A binder for this site has to satisfy two kinds of chemistry at once. Exposed methionine, proline and tryptophan side chains offer greasy surface to cover, while the surrounding loops present charges and backbone groups that need polar partners in exchange for the water they give up.

The target is a DUF4262 domain-containing protein from Capnocytophaga sp. oral taxon 326, possibly just one domain of it: MANQYINKLTSDIEKYGFGVIMVPQTDYLPSFAYTVGLWKSYKHPELITLGMPIDILHTILNTVAFEGVKKGKSIEIGKNYRGVLEKHPVQFLTVDKRNIPDYFGQAINYYQTADFPALQLIWPDDKGGIPL

The starting design is a helical minibinder of 91 residues: SERLERILERMRQQIRAFLYGAIDLGFEKGNEKILERFAEYLKSSLKRYIKIMKEAGKPEEEIEKLEKFVENLNLEEFKKLLKKFEKKLEQ

Predicted starting complex, target first:
């Protein structure tokens, strides 16, 4: 008999169309946060961002998802977006598929595949994308 | 090694990006609680950076300077850092 397991992530996806995973920093990786469910619910790439306190990252991803993705707004790669930070723009870059297994563990578990698109929200002066 | 040098370079880039966030989300809004969280995050990030510097065999003088900065980092020193960074952005 399969054990039906409902956790907060699954509940958030059912209620809001997505959830946000927060990963604390380790010895060599900064903290990061990413979405799960945007692809299923809205056919929008999952989002990831990193390098700030995890509660800040969580808030930012929720804002982008609720005010942008759920309202049907598309994201243009390399375009300067304002309103996420006060004075400085942010941009979005495509996440290289080779990096998805290193960061998106709970999304892979949810989709049962690593075959989904993802975008990284990058801060000003962070041109390198997800670090290796 | 070249691997460790690449890691250090990416960590520097991440710290610079983090400082933009600290300015916009904390410093510009006058929110000292948010600034304290960013300052603590910077401490953790620099401790990791120092660990990698030691593994990469970087000069002890460079390591000691960063260790002293981390040891003395508080909200006021963090604000001074943000002011310096903000001035460089205007250039």

Nothing here is measured in a lab; structures and binding effects alike are computed predictions. Each round mutates the best design so far, called the reference. Mutated residues always belong to the binder, and the residues they touch belong to the target.

Problem: In helix 1, Tyr20 lies against the target's His88, Pro124 and Asp125, and Asp24 hydrogen-bonds to its Glu86–His88 loop. Do Tyr20 to Leu and Asp24 to Glu gain or lose affinity?

Solution: Neither is predicted, and the reference stays. Leu20 rests on His88 and Trp123, while Glu24 preserves the loop hydrogen bonds, suggesting that either acid fits.

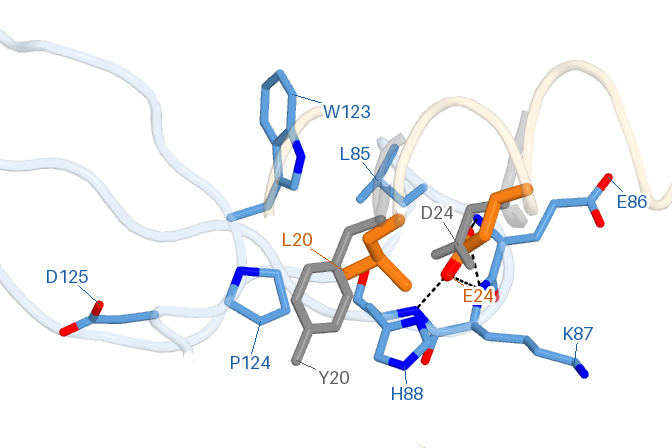
Asp24 to Glu and Tyr20 to Leu near His88 and Trp123, with old side chains gray, new ones orange and target residues blue. These views use one predicted model apiece and draw its polar contacts as dashes; the text goes by what most predictions agree on, which may be fewer bonds.

Problem: In helix 2, Phe38 covers Met52, Pro53 and Ile56, and Ser45 grazes Gln25. What is the effect of Phe38 to Gly with Ser45 to Pro?

Solution: Negative, and strongly so in the prediction, which finds no reliable binding arrangement. Glycine removes a hydrophobic side chain, and both newcomers tend to destabilize helices.

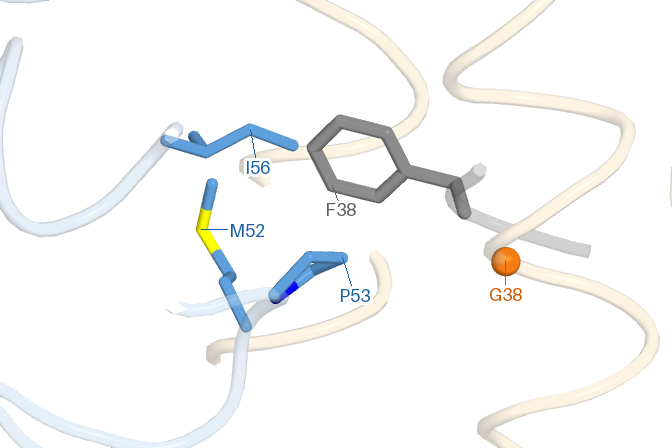
Phe38 to Gly beside Met52, Pro53 and Ile56.

Problem: Asp24 holds the His88 loop, its helix 1 neighbor Glu28 pairs with Lys87, and Phe38 covers Met52. Is binding tighter or looser with Asp24 to Arg, Glu28 to Ile and Phe38 to Ile?

Solution: Far looser, by prediction, with no trustworthy placement. Losing both acids and putting a positive charge near Lys87 is a plausible cause.

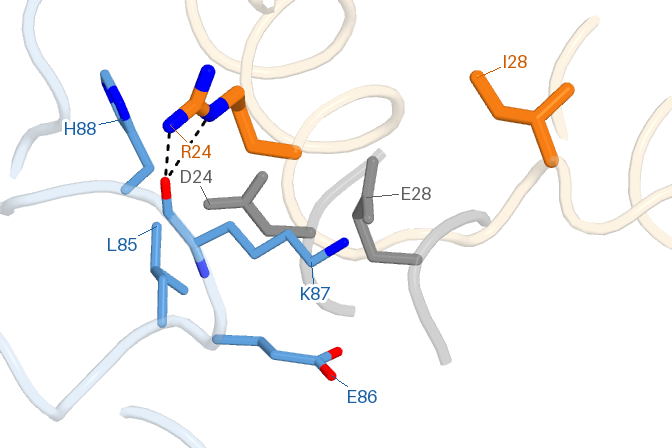
Asp24 to Arg and Glu28 to Ile at the Leu85–His88 loop.

Problem: Ala17, in helix 1, sits against Trp123. Does Ala17 to Glu gain or lose affinity when joined by Asp24 to Lys at the His88 loop and Phe38 to Ile over Met52?

Solution: It loses much of its predicted affinity, and the complex is again uncertain. Lysine cannot accept hydrogen bonds as aspartate does, though any of these mutations could contribute.

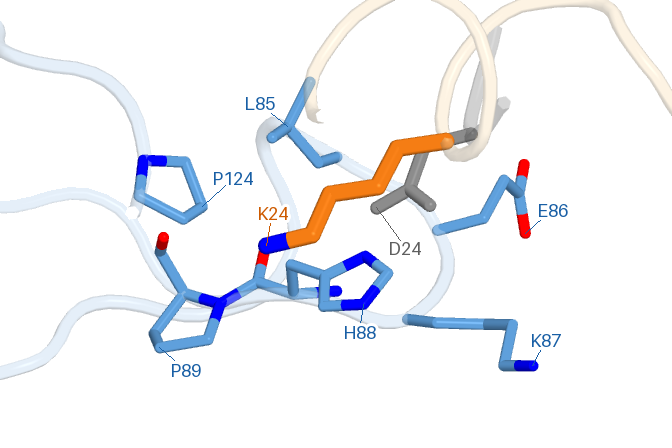
Asp24 to Lys near Leu85–Pro89 and Pro124, with the variant overlaid on the earlier design's pose.

Problem: Tyr20 touches His88, Pro124 and Asp125, while neighboring Gly21 only brushes Met52 and Leu85. What is the effect of Tyr20 to Leu with Gly21 to Trp?

Solution: Negative, the model says. Trp21 reaches Met52, Ile56 and Leu85, but the binder's Asp24 loses its hydrogen bonds to His88. Since Leu20 is tolerated in round 1, tryptophan's bulk is the likelier culprit.

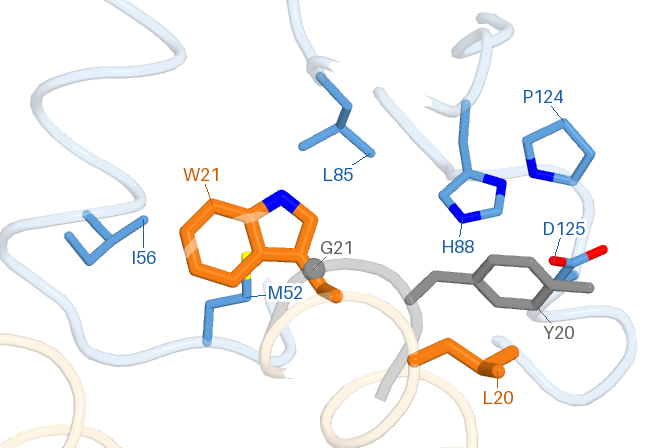
Gly21 to Trp and Tyr20 to Leu near Met52, Ile56, Leu85 and His88.

Problem: On helix 2, Phe38 spans Met52, Pro53 and Ile56, and Ser44 hydrogen-bonds to Gln25. Do Phe38 to Leu and Ser44 to Met tighten or loosen binding?

Solution: Neither; predicted binding is about the same, so the reference stays. Leu38 keeps only Pro53, and Met44 leans on Gln25. The binder's Leu25 now touches Met52, perhaps compensating for the missing ring.

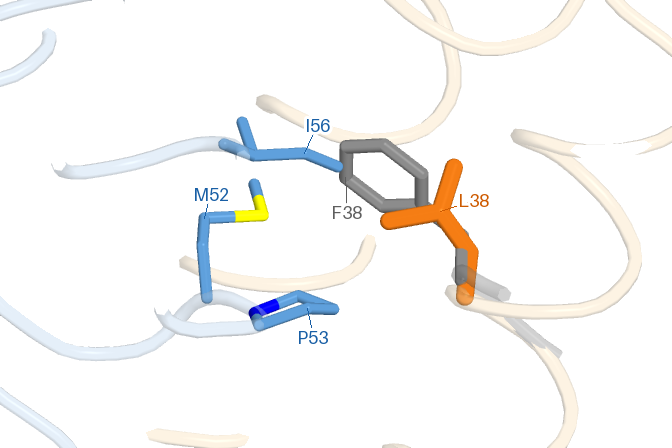
Phe38 to Leu beside Met52, Pro53 and Ile56.

Problem: Neither Ile15 in helix 1 nor Glu55 in helix 2 touches the target consistently. Do Ile15 to Leu and Glu55 to Asp gain or lose affinity?

Solution: They gain predicted affinity, giving a new reference. Asp55 hydrogen-bonds to the target's Tyr28, which may suit the shorter acid. Leu15 still makes no lasting contact, but leucine generally favors helices more than isoleucine does.

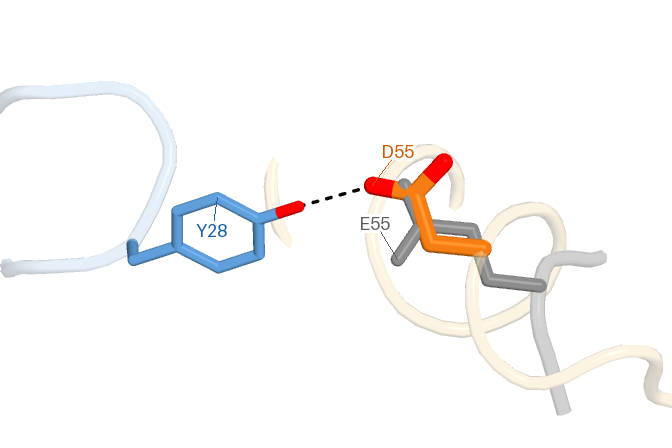
Glu55 to Asp near Tyr28.

Problem: Phe18 in helix 1 now only skims Gly51 and Met52, and Leu81 in helix 4 has no regular partner. What is the effect of Phe18 to Ile with Leu81 to Ile?

Solution: Positive, by a large computed margin, and both are carried forward. The binder shifts: Ile81 meets Pro131, Ile18 skims Gly51, and the binder's Ile7 and Arg10 reach the target's Tyr28 and Pro30, respectively. Removing the ring may allow better seating, though neither mutation is tested alone.

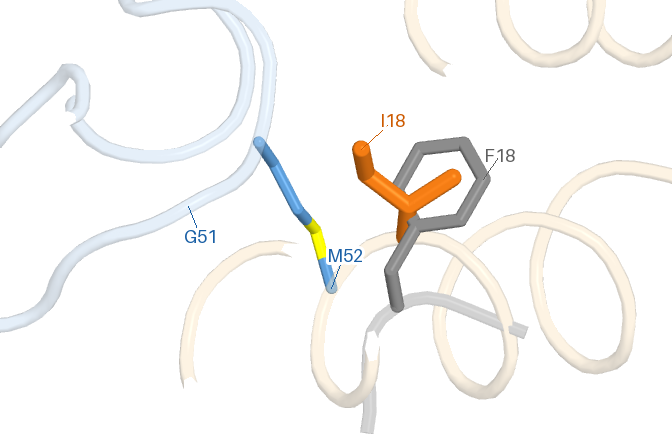
Phe18 to Ile beside Gly51 and Met52.

Problem: In helix 1, Gln13 hydrogen-bonds to Gln120, and Ala17 nestles against Gly51 and Trp123. Is binding tighter or looser with Gln13 to Arg and Ala17 to Asn?

Solution: Much looser in the model. The binder moves, Arg13 lands on Ile130, and Asn17 loses Gly51. A larger, polar residue probably fits poorly in alanine's niche.

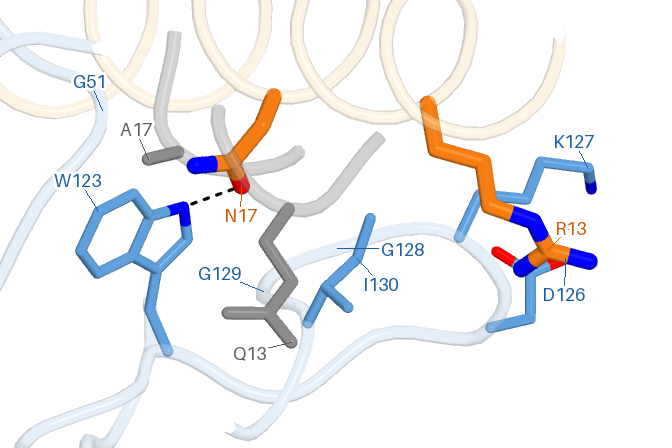
Ala17 to Asn and Gln13 to Arg near Gly51, Trp123 and Ile130.

Problem: Along helix 1, Leu4 touches Tyr28, Gln13 bonds to Gln120, and Ala17 meets Gly51 and Trp123. Do Leu4 to Phe, Gln13 to Leu and Ala17 to Tyr gain or lose affinity?

Solution: They lose predicted affinity heavily. Phe4 keeps Tyr28, but Leu13 cannot make the hydrogen bond, and Tyr17 gives up Gly51. Crowding at position 17 is again a suspect.

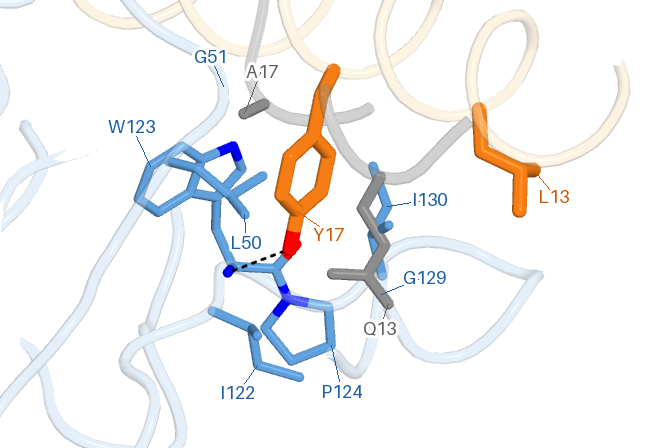
Ala17 to Tyr and Gln13 to Leu near Gly51, Trp123 and Ile130.

Problem: Tyr20 bonds to the Pro124 backbone, Glu28 pairs with Lys87, and Arg48 in helix 2 binds the Thr26 backbone and Asp27. What is the effect of Tyr20 to Arg, Glu28 to Arg and Arg48 to Leu?

Solution: Sharply negative, as computed. Arg20 gains a salt bridge to Asp125, but Arg28 faces Lys87's like charge, and Leu48 offers only packing. Those electrostatic costs probably outweigh the gain.

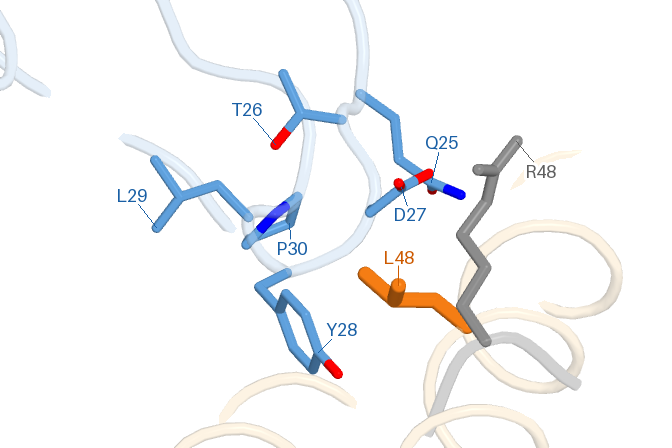
Arg48 to Leu along the Gln25–Pro30 loop.

Problem: Arg48 engages Gln25, Thr26 and Asp27, while Leu89 in helix 4 rests on Asp126. Do Arg48 to Ser and Leu89 to Glu tighten or loosen binding?

Solution: Unfortunately, predicted binding is far looser. Ser48 hydrogen-bonds only to Gln25, and Glu89 loses contact. Serine seems too short to replace arginine, and Asp126 may repel the new acid.

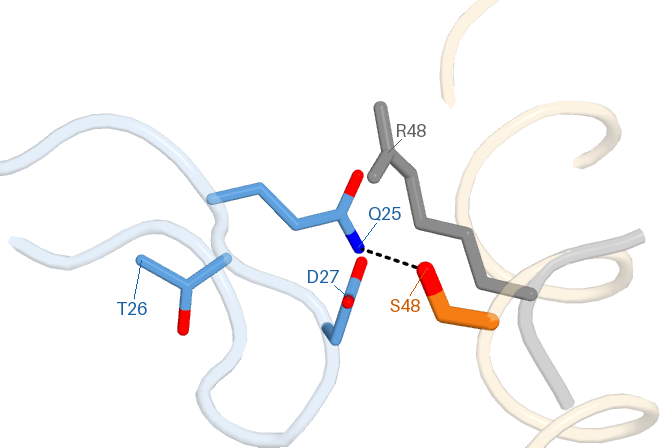
Arg48 to Ser beside Gln25, Thr26 and Asp27.

Problem: Gly21 brushes Met52. In helix 2, Tyr41 lies on Gln25, Met52 and Pro53 and bonds to Ser31, while Ser45 grazes Gln25. Do Gly21 to Trp, Tyr41 to Thr and Ser45 to Val gain or lose affinity?

Solution: A large loss is predicted, without a dependable bound structure. Tryptophan may crowd the interface just as threonine removes a broad contact.

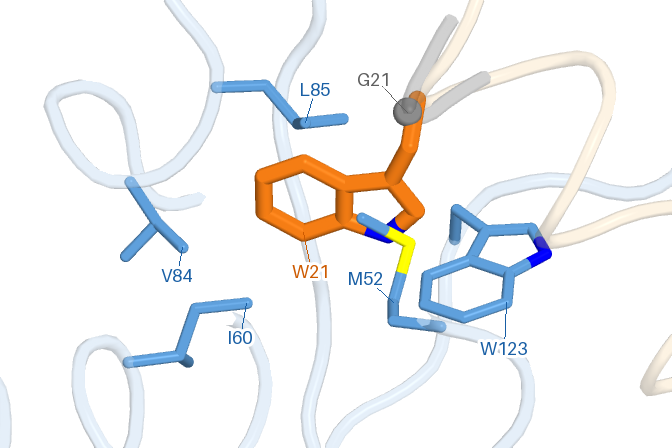
Gly21 to Trp near Met52, Leu85 and Trp123.

Problem: Ala17 touches Gly51 and Trp123, and the binder's Glu86, in helix 4, pairs with Lys87. What is the effect of Ala17 to Ile with Glu86 to Asp?

Solution: Negative, in the prediction. Asp86 retains the salt bridge and Ile17 adds Met52, but the binder shifts, and its Arg10 leaves Pro30. Even hydrophobic bulk seems unwelcome at position 17.

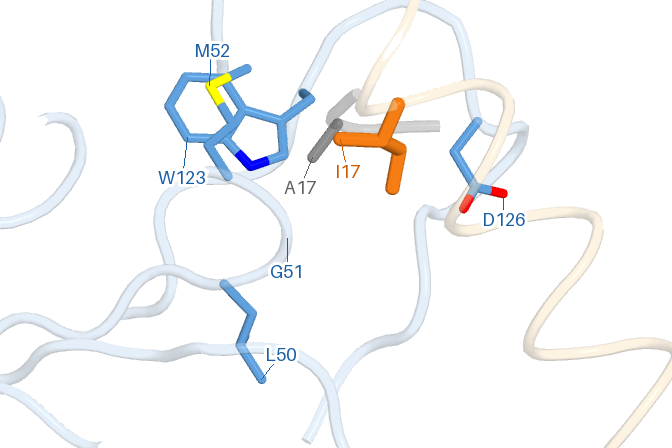
Ala17 to Ile near Gly51, Met52 and Trp123.

Problem: Ile23 in helix 1 hardly reaches His88, and Leu46 in helix 2 touches Leu132. Is binding tighter or looser with Ile23 to Val and Leu46 to Val?

Solution: Neither; it is expected to bind about as well, and the reference stands. Val23 still grazes His88, while Val46 lets go of Leu132, apparently a dispensable contact.

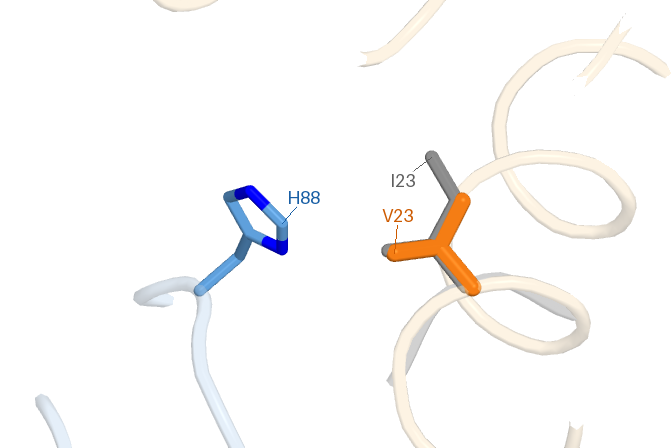
Ile23 to Val beside His88.

Problem: In helix 1, Gln14 hydrogen-bonds to Gln25 and the Gly51 backbone, and Leu19 touches Ile130. Leu46 meets Leu132. Do Gln14 to Asn, Leu19 to Ile and Leu46 to Met gain or lose affinity?

Solution: They lose a great deal of predicted affinity. Asn14 keeps Gly51 but misses Gln25, and Ile19 and Met46 disengage. Given round 15, the helix 1 mutations are the stronger suspects.

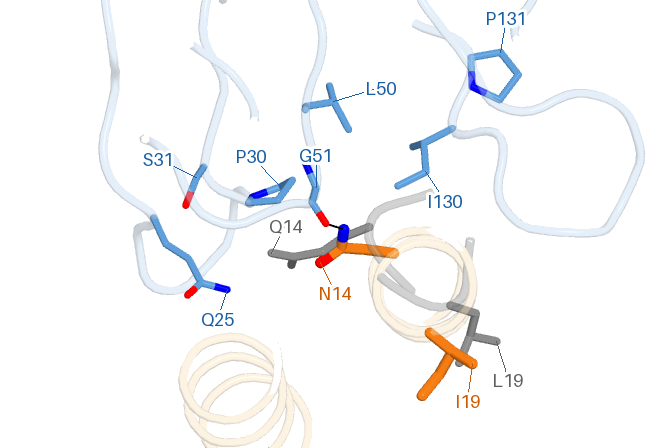
Gln14 to Asn and Leu19 to Ile near Gln25, Gly51 and Ile130.

Problem: Arg37 in helix 2 touches Pro53 and pairs with the target's Asp55. In helix 3, Leu66 grazes Leu132 and Phe69 rests on it. What is the effect of Arg37 to Leu, Leu66 to Arg and Phe69 to Tyr?

Solution: Neutral, as modelled, so none is kept. Leu37 covers Pro53 and Ile56, possibly offsetting the lost salt bridge. Tyr69 keeps Leu132, and Arg66 finds no stable partner.

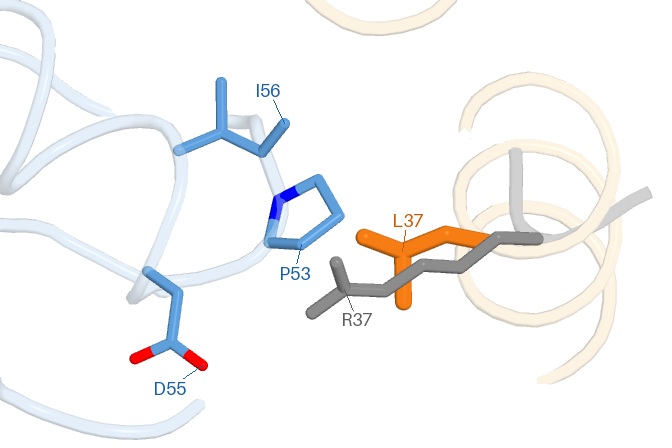
Arg37 to Leu beside Pro53, Asp55 and Ile56.

Problem: Tyr20 bonds to the Pro124 backbone, Asp24 to the His88 loop, and Arg37 to the target's Asp55. Do Tyr20 to Phe, Asp24 to Met and Arg37 to Tyr tighten or loosen binding?

Solution: They loosen it, the model predicts. Phe20 spreads onto Met52 and Leu85, Met24 touches Leu85 and His88, and Tyr37 keeps Pro53. All three shed their polar bonds, which packing apparently cannot repay.

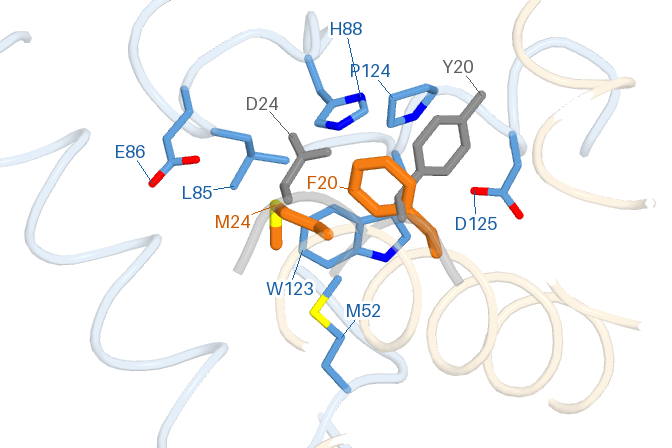
Tyr20 to Phe and Asp24 to Met near Met52, Leu85, His88 and Pro124.

Problem: Gln13 bonds to Gln120, Asp24 holds the His88 loop, and the binder's Lys88, in helix 4, touches Gly129. Do Gln13 to Arg, Asp24 to Glu and Lys88 to Arg gain or lose affinity?

Solution: They gain predicted affinity and are kept. Arg13 bonds to Gln120 and lies on Ile122, Glu24 adds a hydrogen bond to the target's Glu86 backbone, and Arg88 binds Asp126 and the Gly128 and Gly129 backbone. The credit cannot be divided, but Arg13's presence here points toward Asn17 as the trouble in round 9.

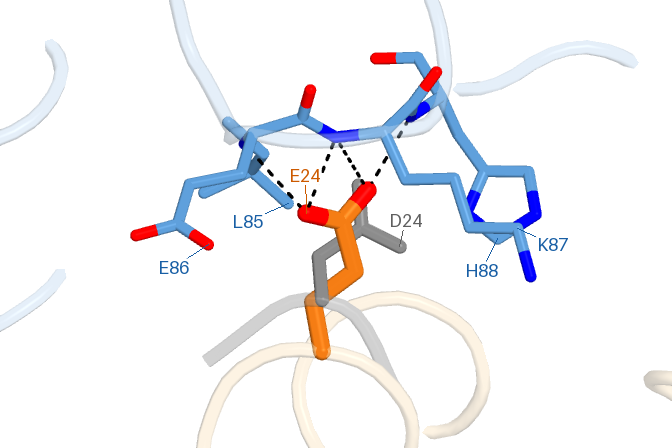
Asp24 to Glu at the Leu85–His88 loop.

This last reference is the best design overall, combining the mutations of rounds 7, 8 and 19. It is predicted to bind far better than the start, with a confidently modelled interface: SERLERILERMRRQLRAILYGAIELGFEKGNEKILERFAEYLKSSLKRYIKIMKDAGKPEEEIEKLEKFVENLNLEEFKKILKKFEKRLEQ

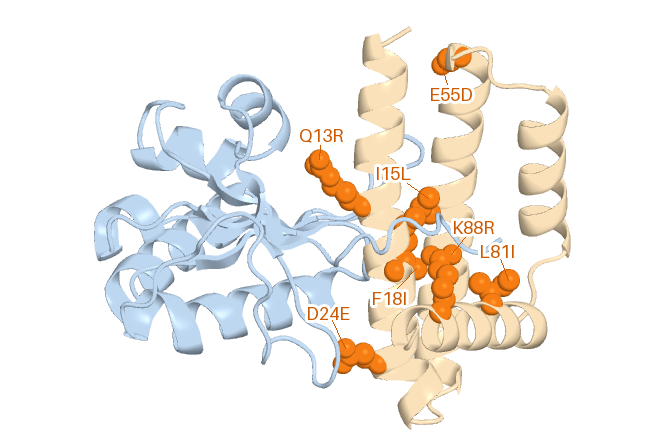
The final complex, with the target pale blue, the binder pale orange and side chains that differ from the start as orange spheres.

So what does this target want? Most mutations come in groups, so single-position advice is inference. On helix 1, the predictions favor an acid at 24 to hydrogen-bond with the target's His88 loop, and Glu28 opposite its Lys87. They favor small residues at 17 and 21, isoleucine at 18, Tyr20 against Trp123 and Pro124, and long polar side chains at 13 and 14.

On helix 2, they favor phenylalanine or leucine at 38 and tyrosine at 41 over the target's Met52–Pro53 patch, with Arg48 reaching its Gln25–Asp27 loop. On helix 4, they favor Ile81 against the target's Pro131, and Arg88 and Leu89 beside its Asp126.

The predictions disfavor positive charge at binder positions 24 and 28, bulk at 17 and 21, helix breakers in helix 2, and giving up the polar bonds at 24 or 48 for extra hydrophobic contact.